Mutations in an antibody Fv against a HigA family antidote protein

The starting design is an antibody Fv that rests its CDR-H2, CDR-H3 and CDR-L3 loops on a mostly helical surface of the target, a bacterial addiction module antidote protein of the HigA family. All structures and outcomes here are predictions from a structural model, plausible but untested by experiment.

Target sequence: MYSLKRKPTHPGEILKKDFLEPLELTQTALAKELNTTFRTINELMNEKRNISPEMAIKLSRYFGTTVELWLNLQNQYDIHKINAKKSKTLERIKPYCKTHGKAA

Starting design: VH: QITLKESGPTLVKPTQTLTLTCTFSGFSIATTGVTASWIRQPPGKALEWLALILRSDVEFNNPSLKSRLTVTKDTSKNQVVLTMTNMDPVDTATYYCARVEKKFIMAYWGQGTLVTVSS VL: DIQMTQSPSSLSTSVGDRVTITCRASQGISNMLAWYQQKPGKAPKLLIYEASKLQSGVASRFSGSGSGTDFTFTISSLQPEDVATYFCQQSPRFPWTFGQGTKLEIK

Structure prediction before any mutation:
């Protein structure tokens, strides 16, 4: 049961504003601790890169969060972004109907 | 002056759901945002961290209790709300809310409220 | 989870004495350790953060030191109002965990 009333925050912004800034941890230091590049961390912080499952595992080990926390943040952001586009292709998808399935 | 006050029932029966409210005074959580934490302390025992809700409304729960806890904000009432399902006598404790500052420091605490779980 | 172990569990000493309490983390936490004072029936009060930084409004007789896994909390000259239980706490590693506490009394 989830009742977020506003746009989900990108997980990179959560990492930036709720972890790095309060902890005074630099992007360079985080990249080193996670065995990744500064570019990867920077792109995540600037919302130019999604959190991959591998990155979610690294973050969970380093900060002690669950892996699912980061993956769920990414999914919520992506679903909101897709819904905000109001794609006509998605709107054309019709619900499954038992009679329709049997006629095939 | 920033103050926090916990409110809710003091007696709960086993299996019932506990709802506790933390009311903030001295600032607006709608305007400034808040990161808030819930902590409990069984009588004579150590403090146990329960949950954190970030200014972004992302929630972190103690894994030992994750399926039982929900934390939400009601910005119109300047409140943070803890819901804890399936209460048991071992959950008898004083429950605190706290405002979390830079460096994950809990600098402002409510007075706490004792919740007793008993038949 | 990071276990926090305090020593001693209780301490009885005289006004004016130097008090030392230790806290050990089961894994390295750099300097991300806080010390709290809790009097009976009251909420914890933050005294020290980042292992050694004094919270605003806290008396200078309180101090902290350490890094990594071993931390020390000191009261340089015990005052009657310092009778309380003292807890260490680690962050930012979730779940946040507390030491079991040290009860300080005056003889």

Numbering is sequential along each chain. In CDR-H2, heavy-chain Leu54 lies against target Asp18, and Ser56 hydrogen-bonds to the same residue. Heavy-chain Val58 meets target Ile14 and Leu73, while heavy-chain Phe60 covers target Phe19, Thr65 and Leu69. In CDR-H3, heavy-chain Lys103 runs along target Pro22, Leu23 and Glu24, and heavy-chain Phe104 rests on target Phe19 and Leu23. In CDR-L3, light-chain Pro92 touches target Leu23, while light-chain Arg93 and Phe94 hydrogen-bond to the target backbone at Tyr62 and Phe63, respectively.

Each variant is made from, and compared with, the best design so far, called the parent.

1. Q: What follows from heavy-chain Asp57Arg with light-chain Pro92Ala? A: The pair is predicted to be advantageous. Heavy-chain Asp57 only grazes target Arg6, and its replacement puts a like charge near that residue. Light-chain Ala92 gives up the proline's packing on target Leu23 for faint contact with target Phe63 and Gly64, and light-chain Phe94 leaves target Phe19. These contacts do not explain the gain, and neither mutation can be credited alone. Both carry forward in the new parent.

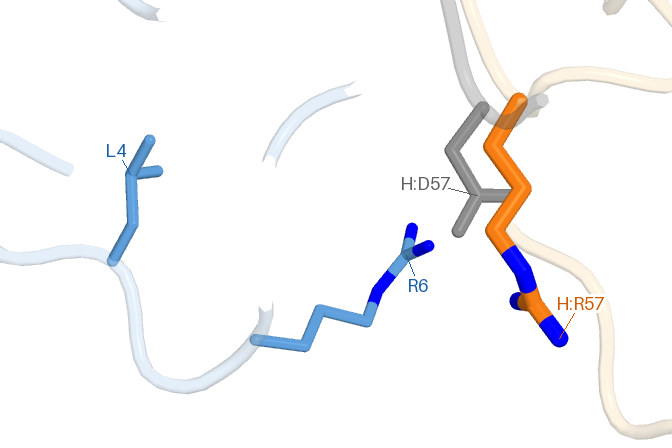
Heavy-chain Asp57Arg, with the old side chain in gray, the new one in orange, and target Leu4 and Arg6 in blue. Here and below, any dashes link polar atoms that lie close in one sampled model; some don't hold up in repeat predictions, and the text doesn't count them.

2. Q: How does heavy-chain Val58Met fare with heavy-chain Phe104Ile? A: This variant is far inferior by the score. In the parent, the valine sits against target Ile14 and the phenylalanine against target Phe19 and Leu23. The variant has no reliable pose, so its contacts are unknown. Both replacements are hydrophobic, which suggests that shape also matters at one or both sites.

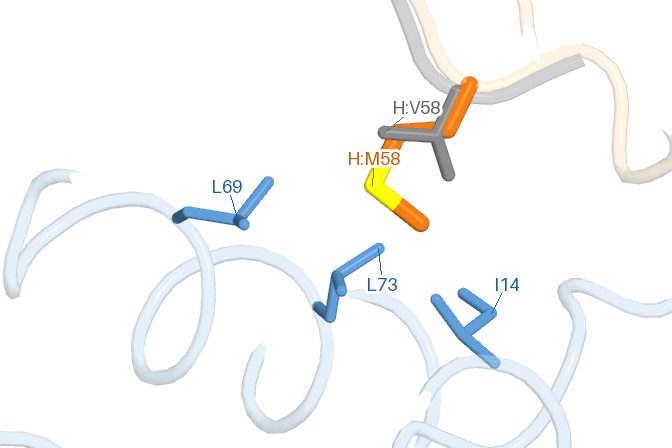
Heavy-chain Val58Met, overlaid on the parent's pose, with target Ile14, Leu69 and Leu73.

3. Q: What do heavy-chain Thr35Val and Phe60Trp do together? A: They are computed to be strongly unfavorable. The threonine, in CDR-H1, has no consistent target contact, whereas the phenylalanine lies on target Thr65 and Leu69. Tryptophan may be too bulky there, but the variant's placement is uncertain and the CDR-H1 mutation could contribute.

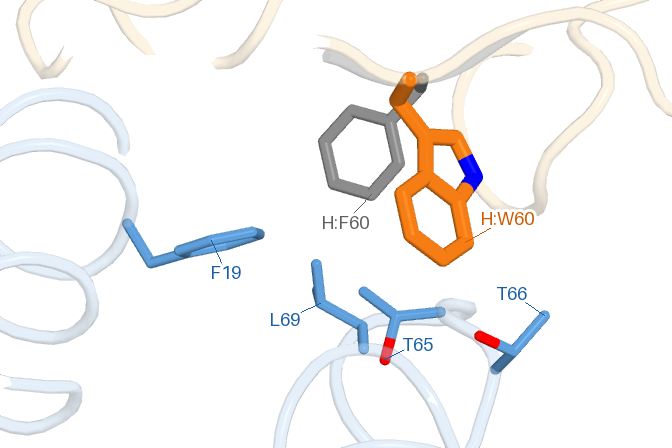
Heavy-chain Phe60Trp, overlaid on the parent's pose, with target Phe19, Thr65 and Leu69.

4. Q: What is the effect of light-chain Ala92Val with Arg93Trp? A: The combination is predicted to be very damaging. The parent's alanine just brushes target Phe63 and Gly64, while its arginine hydrogen-bonds to the backbone of target Arg61 and leans on target Gly64. No dependable pose emerges. A rigid indole may be unable to reproduce the arginine's bond.

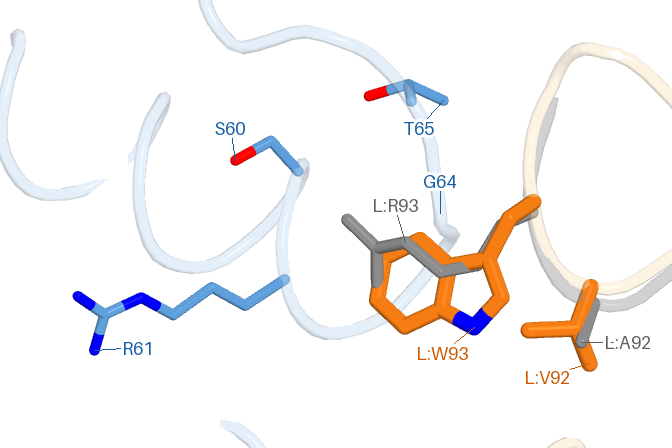
Light-chain Ala92Val and Arg93Trp, placed on the parent's pose, with target Arg61 and Gly64.

5. Q: How does heavy-chain Phe60Arg compare with the parent? A: By the score, it is far inferior. The ring that meets target Thr65 and Leu69 is gone, and the arginine's contacts cannot be assigned. This mutation alone causes the drop, probably because a charged group is costly to bury against a largely nonpolar patch.

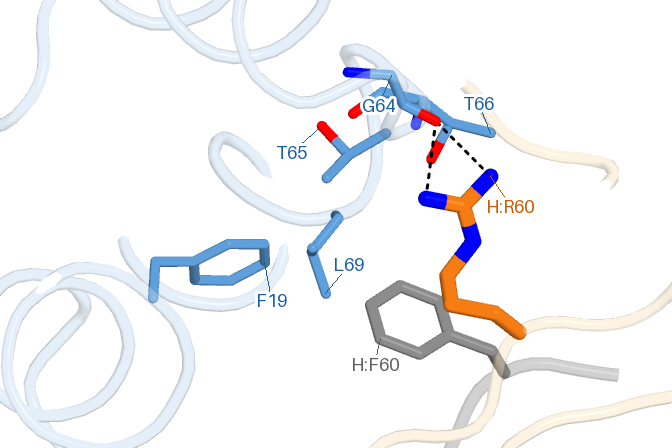
Heavy-chain Phe60Arg with target Phe19, Thr65 and Leu69.

6. Q: What happens with light-chain Arg93Lys? A: It is computed to be highly unfavorable. The arginine's contacts with target Arg61 and Gly64 give way to an uncertain pose. Lysine keeps the positive charge, so the position likely depends on arginine's reach or on the hydrogen-bonding geometry of its flat guanidinium group.

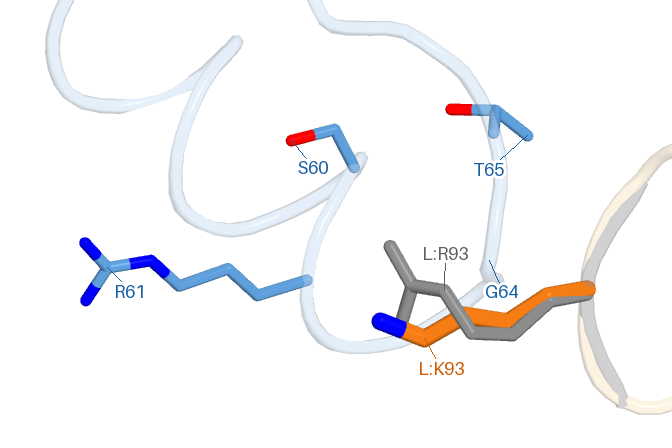
Light-chain Arg93Lys, placed on the parent's pose, with target Arg61 and Gly64.

7. Q: Where do heavy-chain Ser56Lys and Arg57Ser leave the design? A: They leave it far inferior by the score. The variant, which cannot be placed reliably, removes both the hydroxyl that bonds to target Asp18 and the like charge near target Arg6. Although lysine could in principle pair with aspartate, it may be too long for the serine's site.

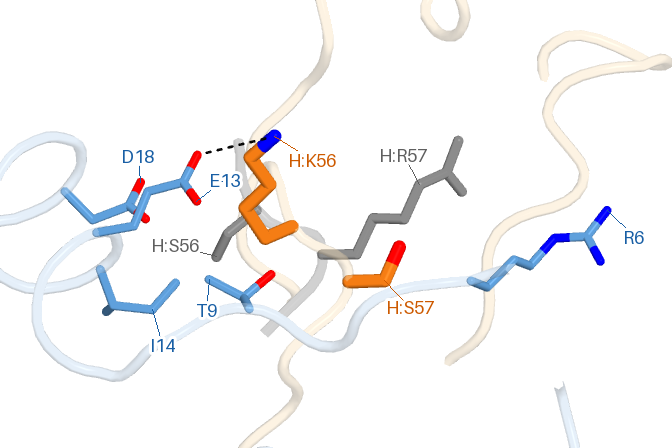
Heavy-chain Ser56Lys and Arg57Ser with target Arg6, Glu13 and Asp18.

8. Q: What comes of heavy-chain Leu54His with Lys103Phe? A: The pair is predicted to be severely damaging. The parent's leucine rests on target Asp18. Its lysine hydrogen-bonds to the backbone of target Pro22 and Leu23, lies along Leu23 and Glu24, and forms a salt bridge with that glutamate. The new contacts are unresolved. Phenylalanine cannot make the bridge, a plausible cost, though the more polar histidine may also matter.

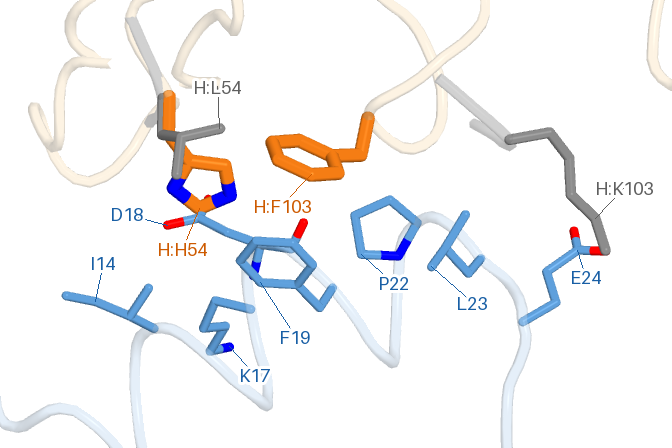
Heavy-chain Leu54His and Lys103Phe, overlaid on the parent's pose, with target Asp18, Pro22, Leu23 and Glu24.

9. Q: How do heavy-chain Arg57Asp and Phe104Met fare? A: Together they are computed to be very unfavorable. Aspartate returns in place of the arginine near target Arg6, and a flexible chain replaces the ring on target Phe19 and Leu23, leaving no trustworthy pose. Since the starting design docks with that aspartate, the lost ring is the likelier cause, though it is not isolated.

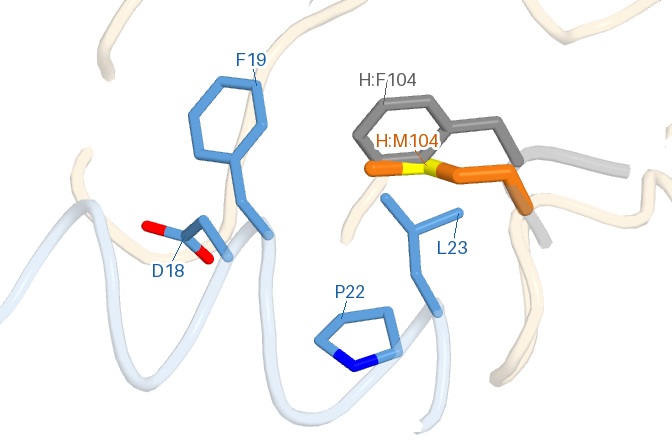
Heavy-chain Phe104Met with target Phe19, Pro22 and Leu23.

10. Q: What about heavy-chain Ser56Asn with Arg57Gln? A: The score marks this variant as far inferior. Amides replace the serine bonded to target Asp18 and the arginine near target Arg6, and where they settle is unclear. Asparagine can donate a hydrogen bond too, so either the serine's small size matters or losing the arginine is costly, or perhaps both.

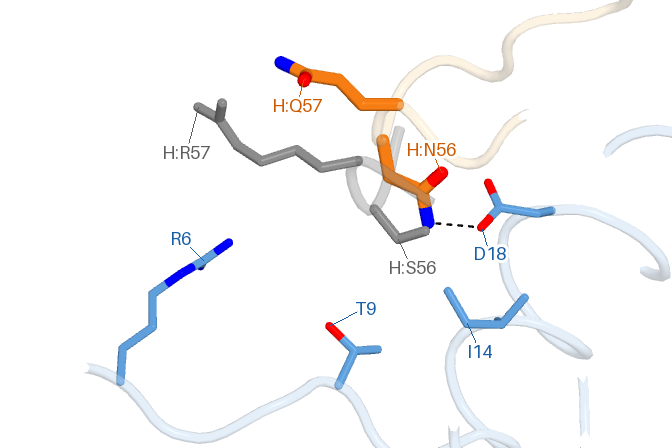
Heavy-chain Ser56Asn and Arg57Gln with target Arg6, Ile14 and Asp18.

11. Q: What results from heavy-chain Arg57Gly and Lys102Gly? A: They are predicted to be highly damaging. In the parent, the arginine lies near target Arg6, and the lysine touches target Pro22 and forms a salt bridge with target Glu24. The variant finds no convincing pose. The missing bridge may be responsible, and glycine could also loosen either loop.

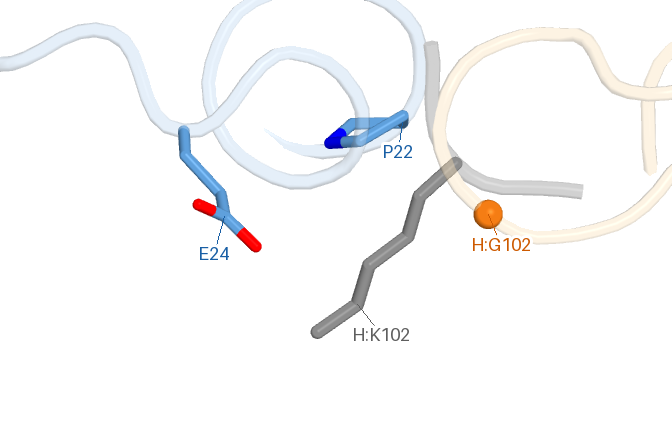
Heavy-chain Lys102Gly with target Pro22 and Glu24.

12. Q: What does light-chain Arg93Trp do by itself? A: It is computed to be strongly unfavorable. The side chain that engages target Arg61 and Gly64 is lost, with no reliable picture of its replacement. The tryptophan therefore causes a large drop even without the valine of variant 4. Taken with the lysine result, this suggests a specific need for arginine.

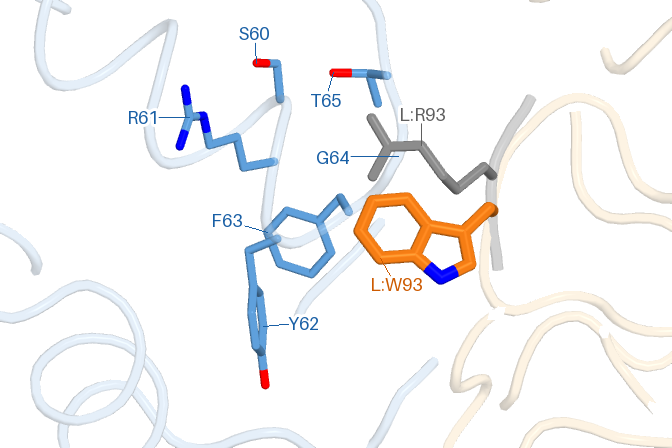
Light-chain Arg93Trp with the target stretch from Ser60 to Thr65.

13. Q: How does heavy-chain Phe104Gly fare with light-chain Phe94Val? A: The result is far inferior by the score. The parent's heavy-chain ring covers target Phe19 and Leu23, while light-chain Phe94 rests on target Thr65 and bonds backbone to backbone with target Gly64. The new arrangement is uncertain. Valine could keep a backbone bond, so lost aromatic packing at either site is a reasonable explanation.

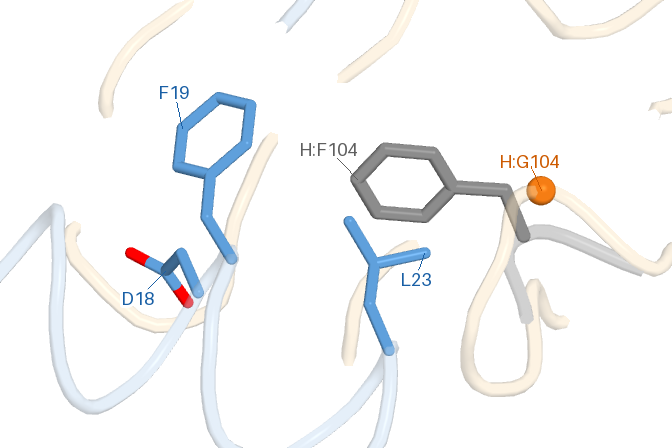
Heavy-chain Phe104Gly, placed on the parent's pose, with target Asp18, Phe19 and Leu23.

14. Q: What is the outcome of heavy-chain Thr35Ile with Lys103Leu? A: This pairing is predicted to be very damaging. The threonine makes no lasting target contact, but the lysine engages target Pro22, Leu23 and Glu24. No firm pose is available. Leucine offers packing without charge, which again points to the salt bridge, although an effect of the isoleucine cannot be excluded.

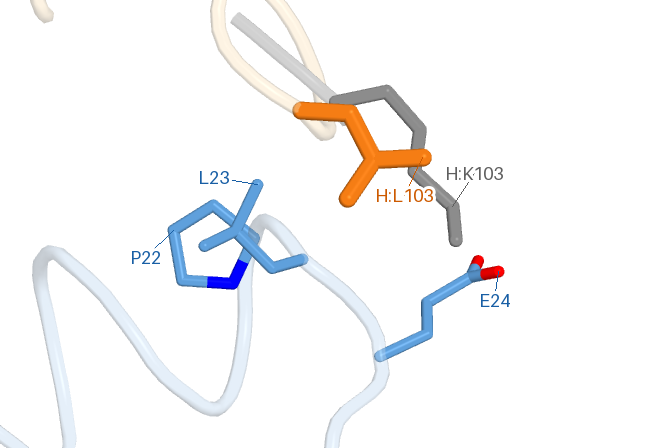
Heavy-chain Lys103Leu, overlaid on the parent's pose, with target Pro22, Leu23 and Glu24.

15. Q: What do heavy-chain Thr35Asp and Arg57Asp bring? A: The change is computed to be highly unfavorable. The old contacts do not account for it, since the threonine has no steady partner and the arginine faces a like charge in target Arg6. The new contacts are undetermined. A charge at heavy-chain position 35 might disturb the antibody's own packing.

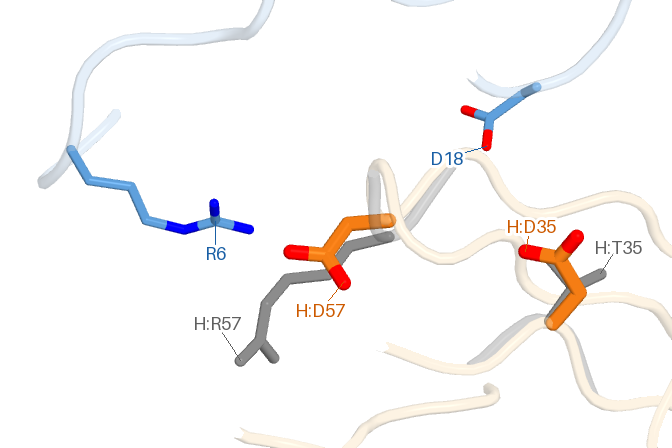
Heavy-chain Thr35Asp and Arg57Asp, placed on the parent's pose, with target Arg6 and Asp18.

16. Q: What happens with heavy-chain Phe60Ile? A: It is predicted to be strongly advantageous. The phenylalanine lies on target Thr65 and Leu69, whereas the isoleucine lies on target Phe19 and Leu69. Nearby, heavy-chain Leu54 gains contact with target Phe19, and heavy-chain Val58 with target Leu69. Heavy-chain Phe104 leaves target Phe19, and the backbone bond of light-chain Phe94 moves from target Gly64 to Phe63. A compact hydrophobic residue may let CDR-H2 settle better against the helices, which also fits the tryptophan and arginine results. This variant becomes the parent.

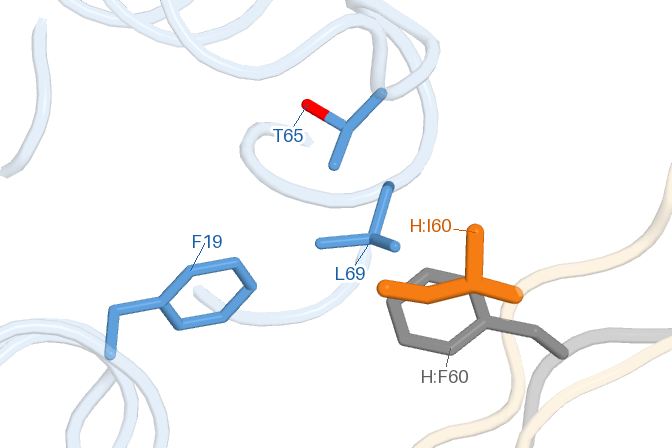
Heavy-chain Phe60Ile with target Phe19, Thr65 and Leu69.

17. Q: How do heavy-chain Arg55Phe and Glu59Leu compare with the parent? A: The variant is superior by the score. Where the arginine only skims target Asp18, the phenylalanine bonds to it through the backbone and lies against target Lys17. The leucine loses the glutamate's faint contact with target Leu69. Heavy-chain Ser56 adds a backbone bond to target Asp18, and heavy-chain Phe104 regains target Phe19 as heavy-chain Ile60 leaves it. Heavy-chain Val58 loses target Leu69, and the bond from light-chain Phe94 returns from target Phe63 to Gly64. A ring may suit the lysine's aliphatic stem better than another positive charge does, but neither mutation is tested alone. Both are kept.

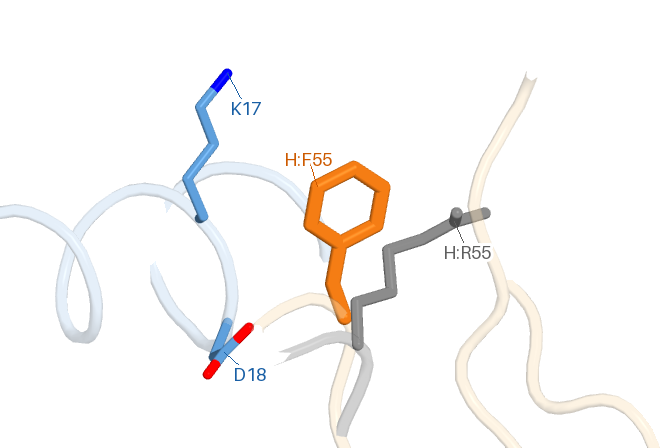
Heavy-chain Arg55Phe with target Lys17 and Asp18.

Variant 17 is the best design overall, far superior to the start by the score and with a confidently predicted interface. It carries heavy-chain Arg55Phe, Asp57Arg, Glu59Leu and Phe60Ile, plus light-chain Pro92Ala.

Final design: VH: QITLKESGPTLVKPTQTLTLTCTFSGFSIATTGVTASWIRQPPGKALEWLALILFSRVLINNPSLKSRLTVTKDTSKNQVVLTMTNMDPVDTATYYCARVEKKFIMAYWGQGTLVTVSS VL: DIQMTQSPSSLSTSVGDRVTITCRASQGISNMLAWYQQKPGKAPKLLIYEASKLQSGVASRFSGSGSGTDFTFTISSLQPEDVATYFCQQSARFPWTFGQGTKLEIK

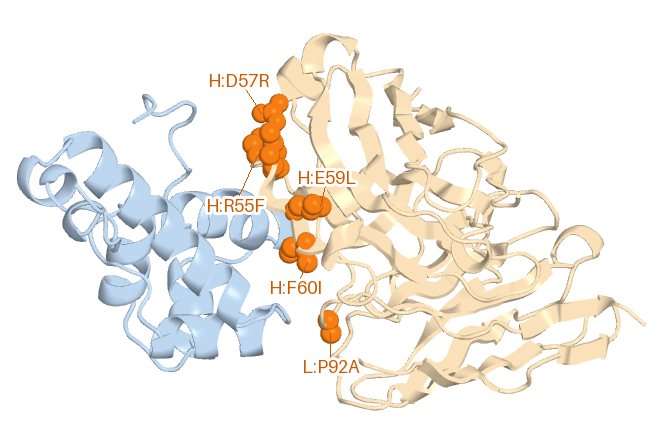
The whole final complex, with the target in pale blue, the antibody in pale orange and the side chains that differ from the start as orange spheres.

Against this target, the predictions favor well-fitted hydrophobic side chains on the helices: heavy-chain Leu54 on target Asp18 and Phe19, heavy-chain Val58 on target Ile14, heavy-chain Ile60 on target Leu69, and heavy-chain Phe104 on target Phe19 and Leu23. Around these, they favor heavy-chain Phe55 and a small Ser56 at target Lys17 and Asp18, and positive heavy-chain Lys102 and Lys103 at target Glu24. Light-chain Arg93 and Phe94 hold the target backbone at Arg61 and Gly64.

The firmest preferences, drawn from single mutations, are isoleucine over phenylalanine or arginine at heavy-chain position 60, and arginine over lysine or tryptophan at light-chain position 93. Less directly, the paired mutations argue against enlarging heavy-chain Ser56, removing the charge of either CDR-H3 lysine, or giving up the ring of heavy-chain Phe104.